# A nanobody against a ribbon-helix-helix protein

This site posed a problem of mixed charge. It spanned an arginine-bearing strand region and helices rich in glutamate, with exposed backbone and a few small hydrophobic side chains in between. The target was a ribbon-helix-helix domain-containing protein from a Rhodospirillaceae bacterium, and the binder was a 120-residue nanobody.

Target sequence: MTTLVNRNVVVDGRRTSMRLEPEMWEALEEVCRREDITVSEFCSIVDGIRGDGGLTAATRVCLLLYFRDVAQEKPRRTPRSATKILPAPASEMV

Starting nanobody: EVQLVESGGGLVQAGGSLRLSCAASGFTVSEYEHYWYRQAPGKEREWVAAINTNGSTNYADSVKGRFTISRDNSKNTVYLQMNSLKPEDTAVYYCNVDIYGYGEPSKDYWGQGTQVTVSS

Predicted complex (target, then binder):
Amino acid sequence: MTTLVNRNVVVDGRRTSMRLEPEMWEALEEVCRREDITVSEFCSIVDGIRGDGGLTAATRVCLLLYFRDVAQEKPRRTPRSATKILPAPASEMV
Amino acid sequence: EVQLVESGGGLVQAGGSLRLSCAASGFTVSEYEHYWYRQAPGKEREWVAAINTNGSTNYADSVKGRFTISRDNSKNTVYLQMNSLKPEDTAVYYCNVDIYGYGEPSKDYWGQGTQVTVSS
């Protein structure tokens, strides 16, 4: 049994596959729910802003940055509020 | 056993409308993202539309504003409403789903296809 789940997604109108941990797929679905988009739409956005890195690696980073921004918007005891859309490209990390 | 069965195709004049159905069995449609694809003679199969578990939708640029993907969970069925049809929409239309779970390999399922022919 593997810990990765393989799913086919549509990126820029092309079918491709990604392998992510179940927890990462759950996070991706939560972003989609919050932003009212499909999984394939999310992956297409990530694909459009990734540099030389692979789609799967870029997706993990985008999910991390997304939820870090959510946490920073409501640092106290209001964890259910999230107003940010998808995160900016990671190219400016210091 | 997982099955997808398309229906609703046919011959229609340009400017007309059709609604395609994709009846699913062996799984619950609301648990997975579903897709419509089409394939015209001599061309590669192309993606048309998607609907996520949360009901969000996405469309290929060529069909935006004319096609609507939807689902009816009580009938375990996914639909494609096609309006303002053009001759270039002529194709075999397929519905598609990946069935996946924690610790299990995903399985890719397709229907048999339904022919849509749009005459000028």

All structures and changes in binding described here were computed, not measured. Numbering runs sequentially along each chain, without an antibody scheme, and residues belong to the binder unless assigned to the target. Each mutant was built on the incumbent, the best design up to that point, and compared with it.

## CDR1, CDR2 and the helical face

The first mutant combined N54R and N58S, which on this prediction would make binding much weaker. In CDR2, N54 had hydrogen-bonded to the backbone of target C32 and lain against target R33, while N58 had rested on target T38 and E41. No reliable pose emerged, but an arginine beside the target's R33 could have been repelled.

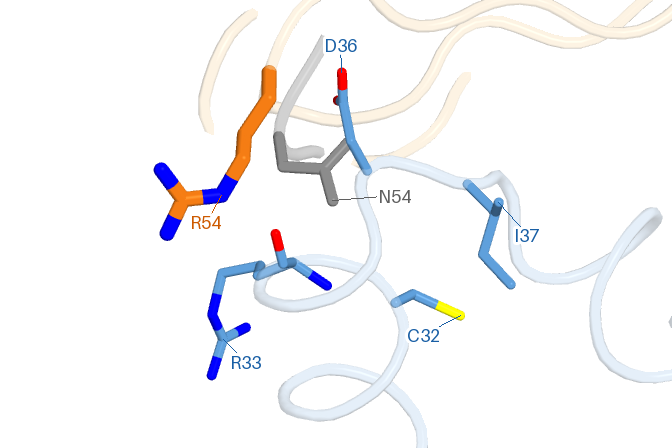
N54R near target C32, R33, D36 and I37, with the old side chain gray, the new one orange and target residues blue. These views use one predicted model apiece and draw its polar contacts as dashes; some don't hold up in repeat predictions, and the text doesn't count them.

E33K with G101A seemed to diminish predicted affinity sharply, leaving no trustworthy pose. E33 in CDR1 had hydrogen-bonded to the backbone of target V39 and S40, and lysine cannot accept bonds from backbone amides. G101 in CDR3 had only grazed target V5.

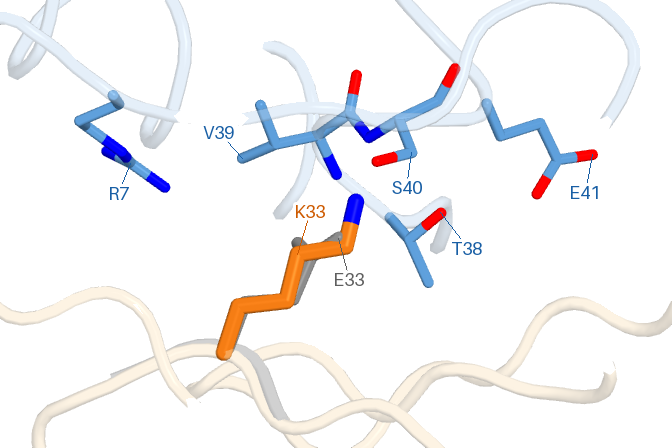
E33K, overlaid on the earlier pose, near target R7, T38, V39, S40 and E41.

Following N58S and P105D, the modelled complex was more stable, and this mutant became the incumbent. S58 exchanged packing on target T38 for a hydrogen bond. In CDR3, where proline had made no lasting contact, D105 lay against target N6 and bonded to its backbone. Neighboring S106 gained a backbone-to-backbone bond with that residue, and Y100 reached target E29, although E33 and Y35 lost bonds to the target's S40 side chain. Either replacement could have driven the gain, but serine's acceptance here cast suspicion on N54R in the first mutant.

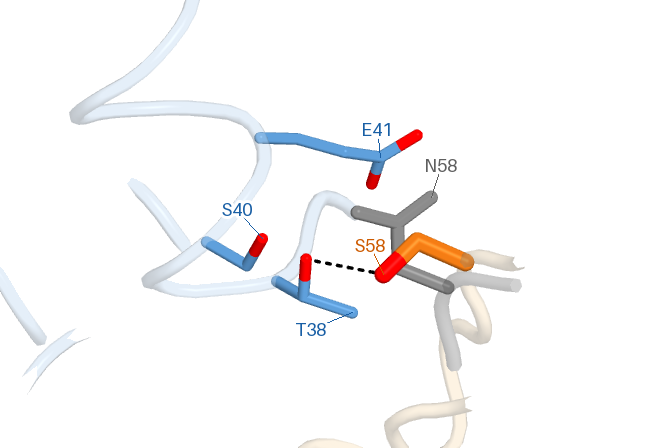
N58S beside target T38, S40 and E41.

## CDR3, the strand and the flanking helices

Where N96G and S106T were made, predicted affinity fell steeply, with no dependable pose. Glycine removed the side chain that had hydrogen-bonded to target R15. Threonine kept the hydroxyl of S106, but its added methyl may have crowded the close pairing with target N6.

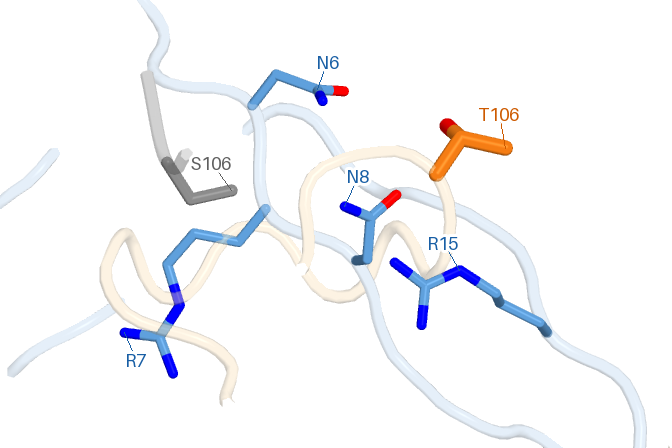
S106T, overlaid on the earlier pose, near target N6, R7, N8 and R15.

E33N with Y102D would, on this prediction, weaken binding greatly. The pose was unresolved, though shorter asparagine might not have reached the backbone of target V39 and S40. At the CDR3 tip, Y102 had rested on target P22 and E26 and bonded to target E23, so aspartate would have brought negative charge to an acidic patch.

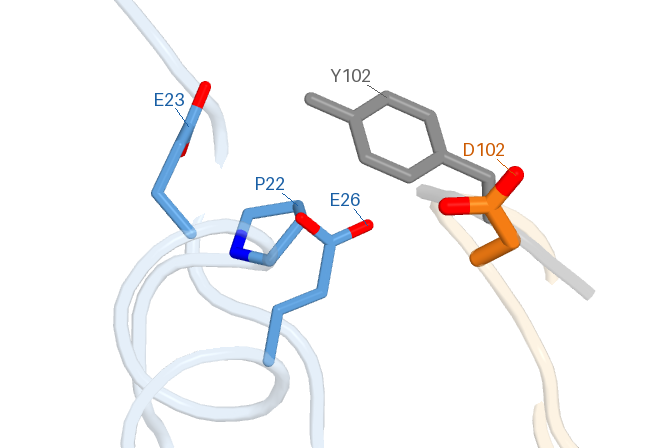
Y102D, overlaid on the earlier pose, near target P22, E23 and E26.

E33V with T57W also seemed to cut modelled affinity severely, and gave no convincing pose. Valine could not reproduce the glutamate's hydrogen bonds, while tryptophan added bulk where T57 in CDR2 had only brushed target T38 and E41. Every substitution at 33 had now fared badly, though always alongside another replacement.

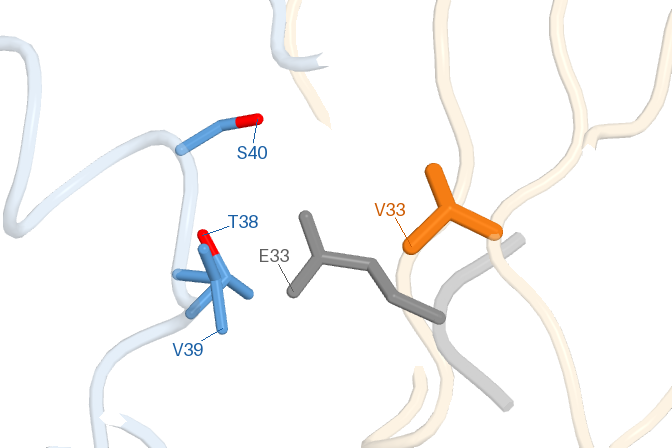
E33V near target T38, V39 and S40.

Following G103Y and D105L, the predicted complex was far less stable and its geometry uncertain. Leucine lacked the polar group with which D105 had engaged the backbone of target N6. G103 had sat at the fringe of target V5 and P22, where a large ring may have been hard to accommodate.

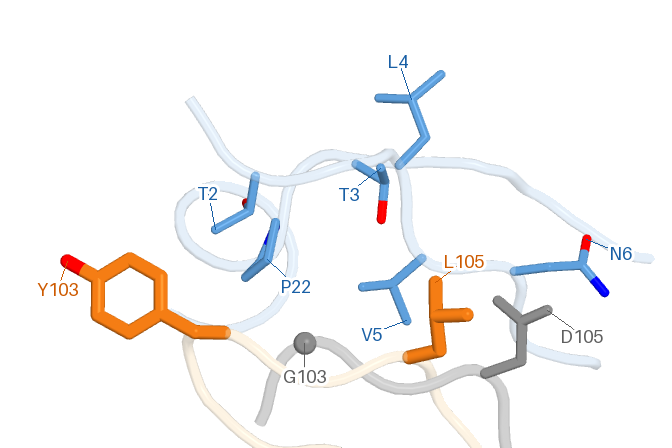
D105L and G103Y near target T2, T3, L4, V5, N6 and P22.

With N54D, D98R and G103R, computed affinity dropped heavily and no pose could be trusted. D98 had formed a salt bridge with target R15 and hydrogen-bonded to both the backbone and side chain of target N8, making its charge reversal a likely cause. However, N54D also disturbed a residue bonded to the backbone of target C32 and I37, and G103R added bulk and charge.

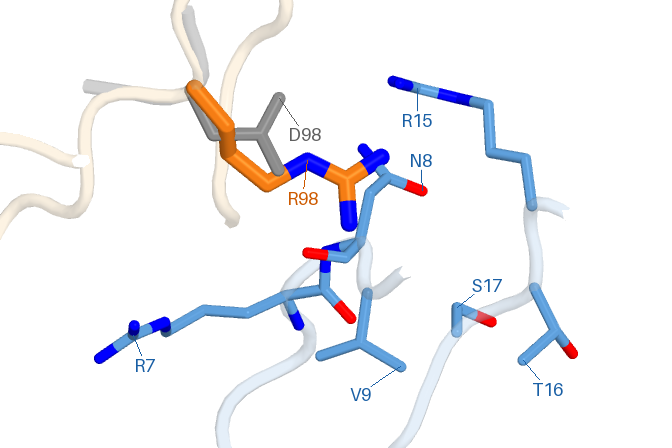
D98R, overlaid on the earlier pose, near target R7, N8, V9, R15, T16 and S17.

## The surface around target T38

On this prediction, N52S, T53S and S56A together would make binding stronger, and this CDR2 mutant became the incumbent. S52 still rested on target T38, while S53 lost a marginal contact with target E29. A56 gave up serine's hydrogen bonds to the backbone of target D36 and I37 and simply packed against those residues. N54 lost its bonds to the target backbone too. The contacts did not explain the gain, although smaller, less polar groups may have been cheaper to bury.

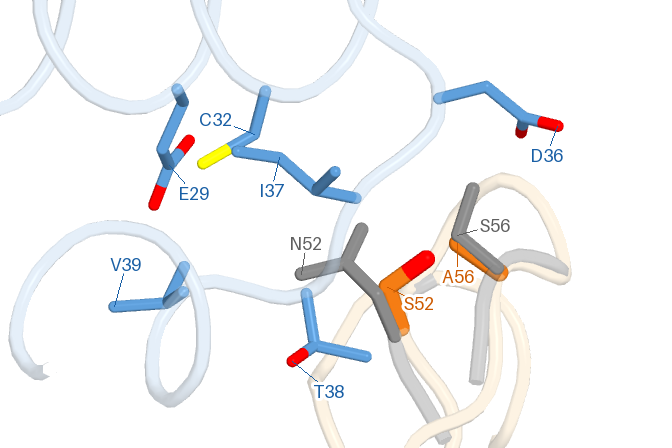
S56A and N52S near target E29, C32, D36, I37, T38 and V39.

A56V, G103N and D105Y seemed to reduce predicted affinity drastically, without a credible pose. Branched valine may have overfilled the space against target D36 and I37, and tyrosine replaced the compact contact of D105 with target N6. The part played by G103N was unclear.

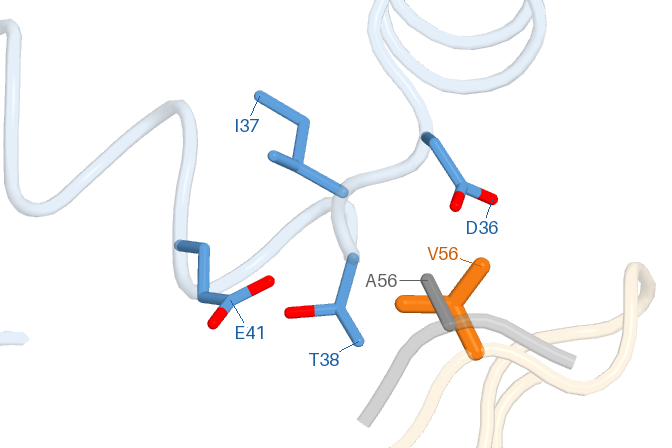
A56V near target D36, I37, T38 and E41.

Following Y35F and S52R, the modelled complex was much less stable and could not be placed reliably. Phenylalanine retained the ring that had lain on target V10. Fitting arginine into serine's place against target T38 looked the harsher change, but neither was tested alone.

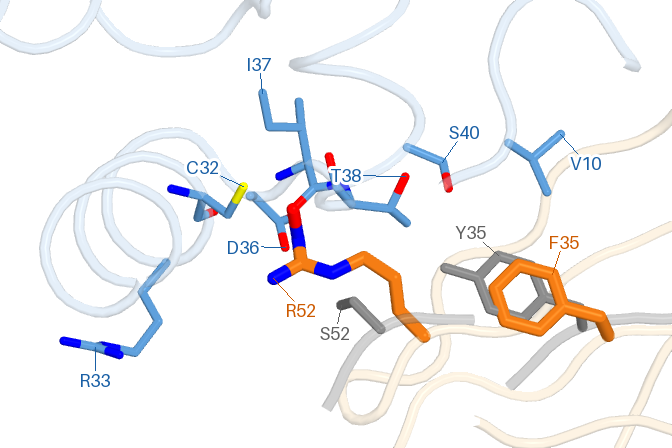
S52R and Y35F near target V10, C32, R33, D36, I37, T38 and S40.

Where S58E and G103S were made, predicted affinity was essentially preserved, and the incumbent stayed. E58 kept a hydrogen bond to target T38 and added bonds to target S40 and the backbone of target E41, while S103 remained peripheral. The cost of placing a carboxylate beside the target's E41 may have offset the new bonds.

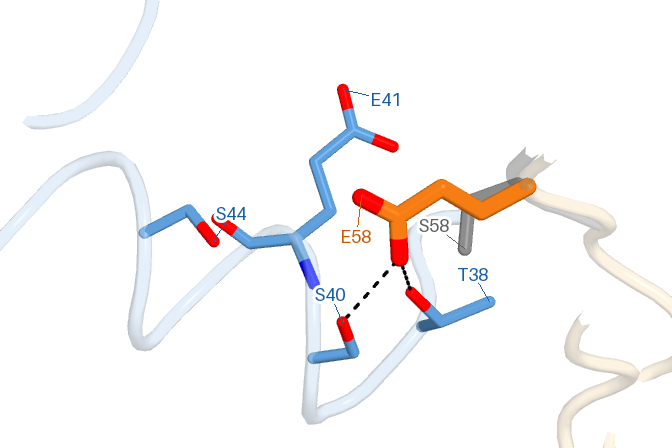
S58E beside target T38, S40, E41 and S44.

Y35I, S58K and Y100E would, by this prediction, make binding far weaker. With no firm pose, the causes could only be inferred. Isoleucine removed the ring on target V10, and lysine was a poor mimic of the serine bonded to target T38. Y100 had packed along target R7 and bonded to both it and target E29, which glutamate could have repelled.

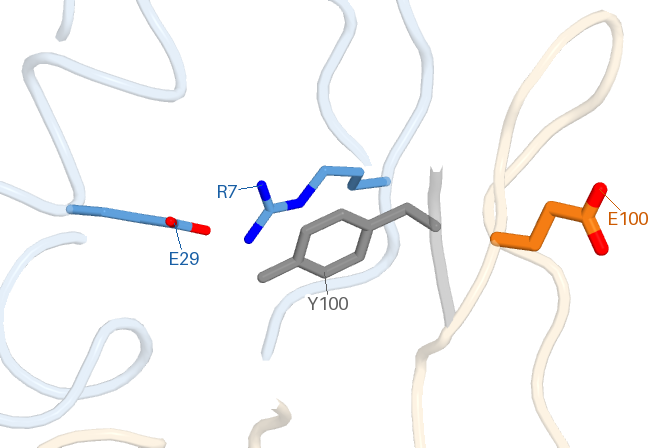
Y100E, overlaid on the earlier pose, near target R7 and E29.

## The tip and stem of CDR3

Y102F with S106L seemed to diminish modelled affinity, though less drastically, and was set aside. F102 lay on target T3 and P22, and L106 on target N6, R7 and N8. Yet positions 105 and 106 lost their hydrogen bonds to the backbone of target N6, and Y100 lost its bond to target E29. Greater hydrophobic contact and bonds regained in CDR1 and CDR2 apparently did not compensate.

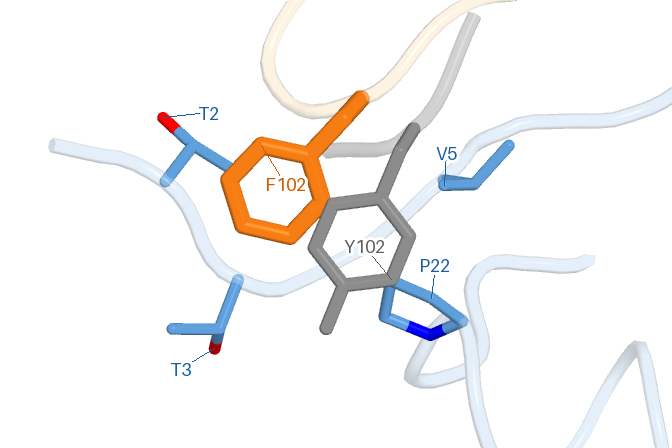
Y102F near target T2, T3, V5 and P22, with the old binder overlaid on the new pose.

Following Y102R and D105N, the predicted complex was about equally stable, so the incumbent remained. R102 kept the contact with target P22, extended along target E26 and formed salt bridges with target E23 and E26. N105 preserved the contacts with target N6, but framework W110 came away from target R15.

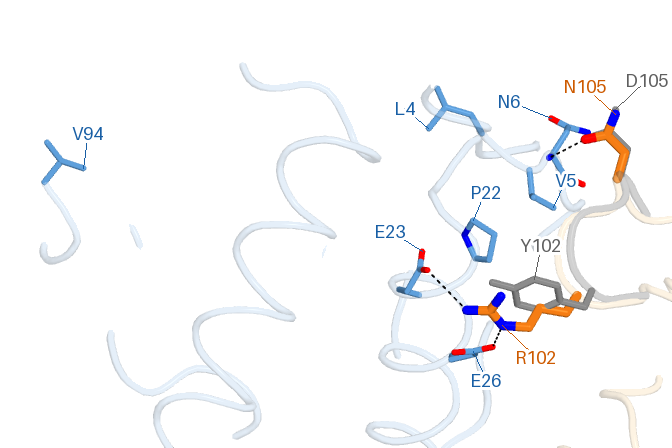
Y102R and D105N near target L4, V5, N6, P22, E23, E26 and V94.

Where Y102R was paired with G103Q, predicted affinity climbed, giving a new incumbent. R102 made the same salt bridges, while Q103 only skimmed target V5 and P22. Arginine suited the acidic helix, but the previous mutant showed that it did not guarantee a gain. Keeping D105 or introducing Q103 may have made the difference.

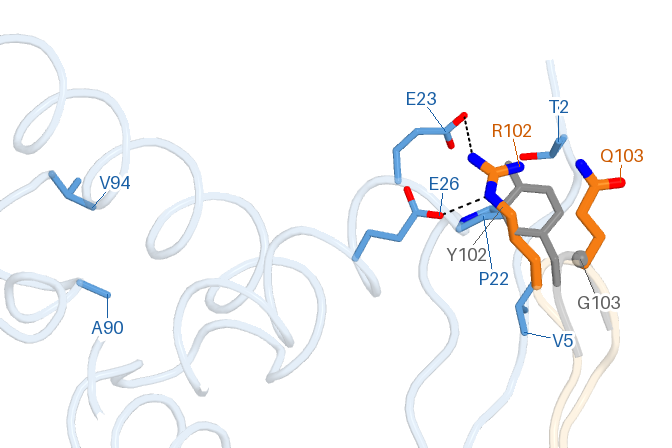
Y102R and G103Q near target T2, V5, P22, E23, E26, A90 and V94.

A56L with D98L would, on this prediction, make binding much weaker, and no secure pose was found. Leucine at 98 could supply neither the salt bridge to target R15 nor the hydrogen bonds to target N8. At 56, it may have crowded target D36 and I37.

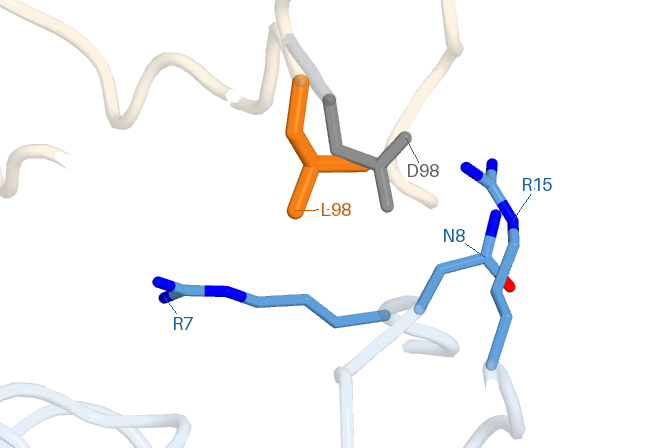
D98L near target R7, N8 and R15.

## The interface as a whole

The best design was the incumbent that acquired Y102R and G103Q, also carrying N52S, T53S, S56A, N58S and P105D. It had a confidently modelled interface and was predicted to bind far better than the starting nanobody.

Final nanobody: EVQLVESGGGLVQAGGSLRLSCAASGFTVSEYEHYWYRQAPGKEREWVAAISSNGATSYADSVKGRFTISRDNSKNTVYLQMNSLKPEDTAVYYCNVDIYGRQEDSKDYWGQGTQVTVSS

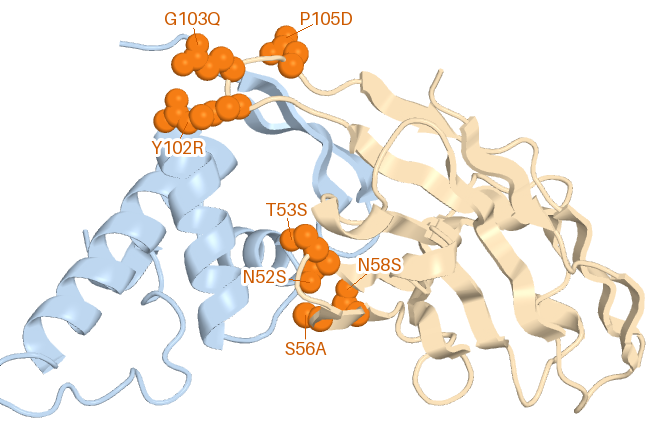
The final complex, with the target pale blue, the binder pale orange and side chains that differ from the start as orange spheres.

Because replacements always came in groups, preferences at single positions remained inferences. Along the strand, the predictions favored a polar CDR3: D98, N96 and D108 around target R15, and D105 and S106 against the backbone of target N6. They also favored keeping Y100 between target R7 and E29, E33 against the backbone of target V39 and S40, and aromatic Y35 and W47 over target V10.

On the helical face, the predictions favored arginine at 102 for target E23 and E26, in company with Q103 and D105, and small side chains at 52, 56 and 58, though 58 tolerated glutamate. They argued against bulk at 52 or 56, hydrophobic replacements for the residues bonded to the strand, and like charges facing target R15, R33 or the acidic helix.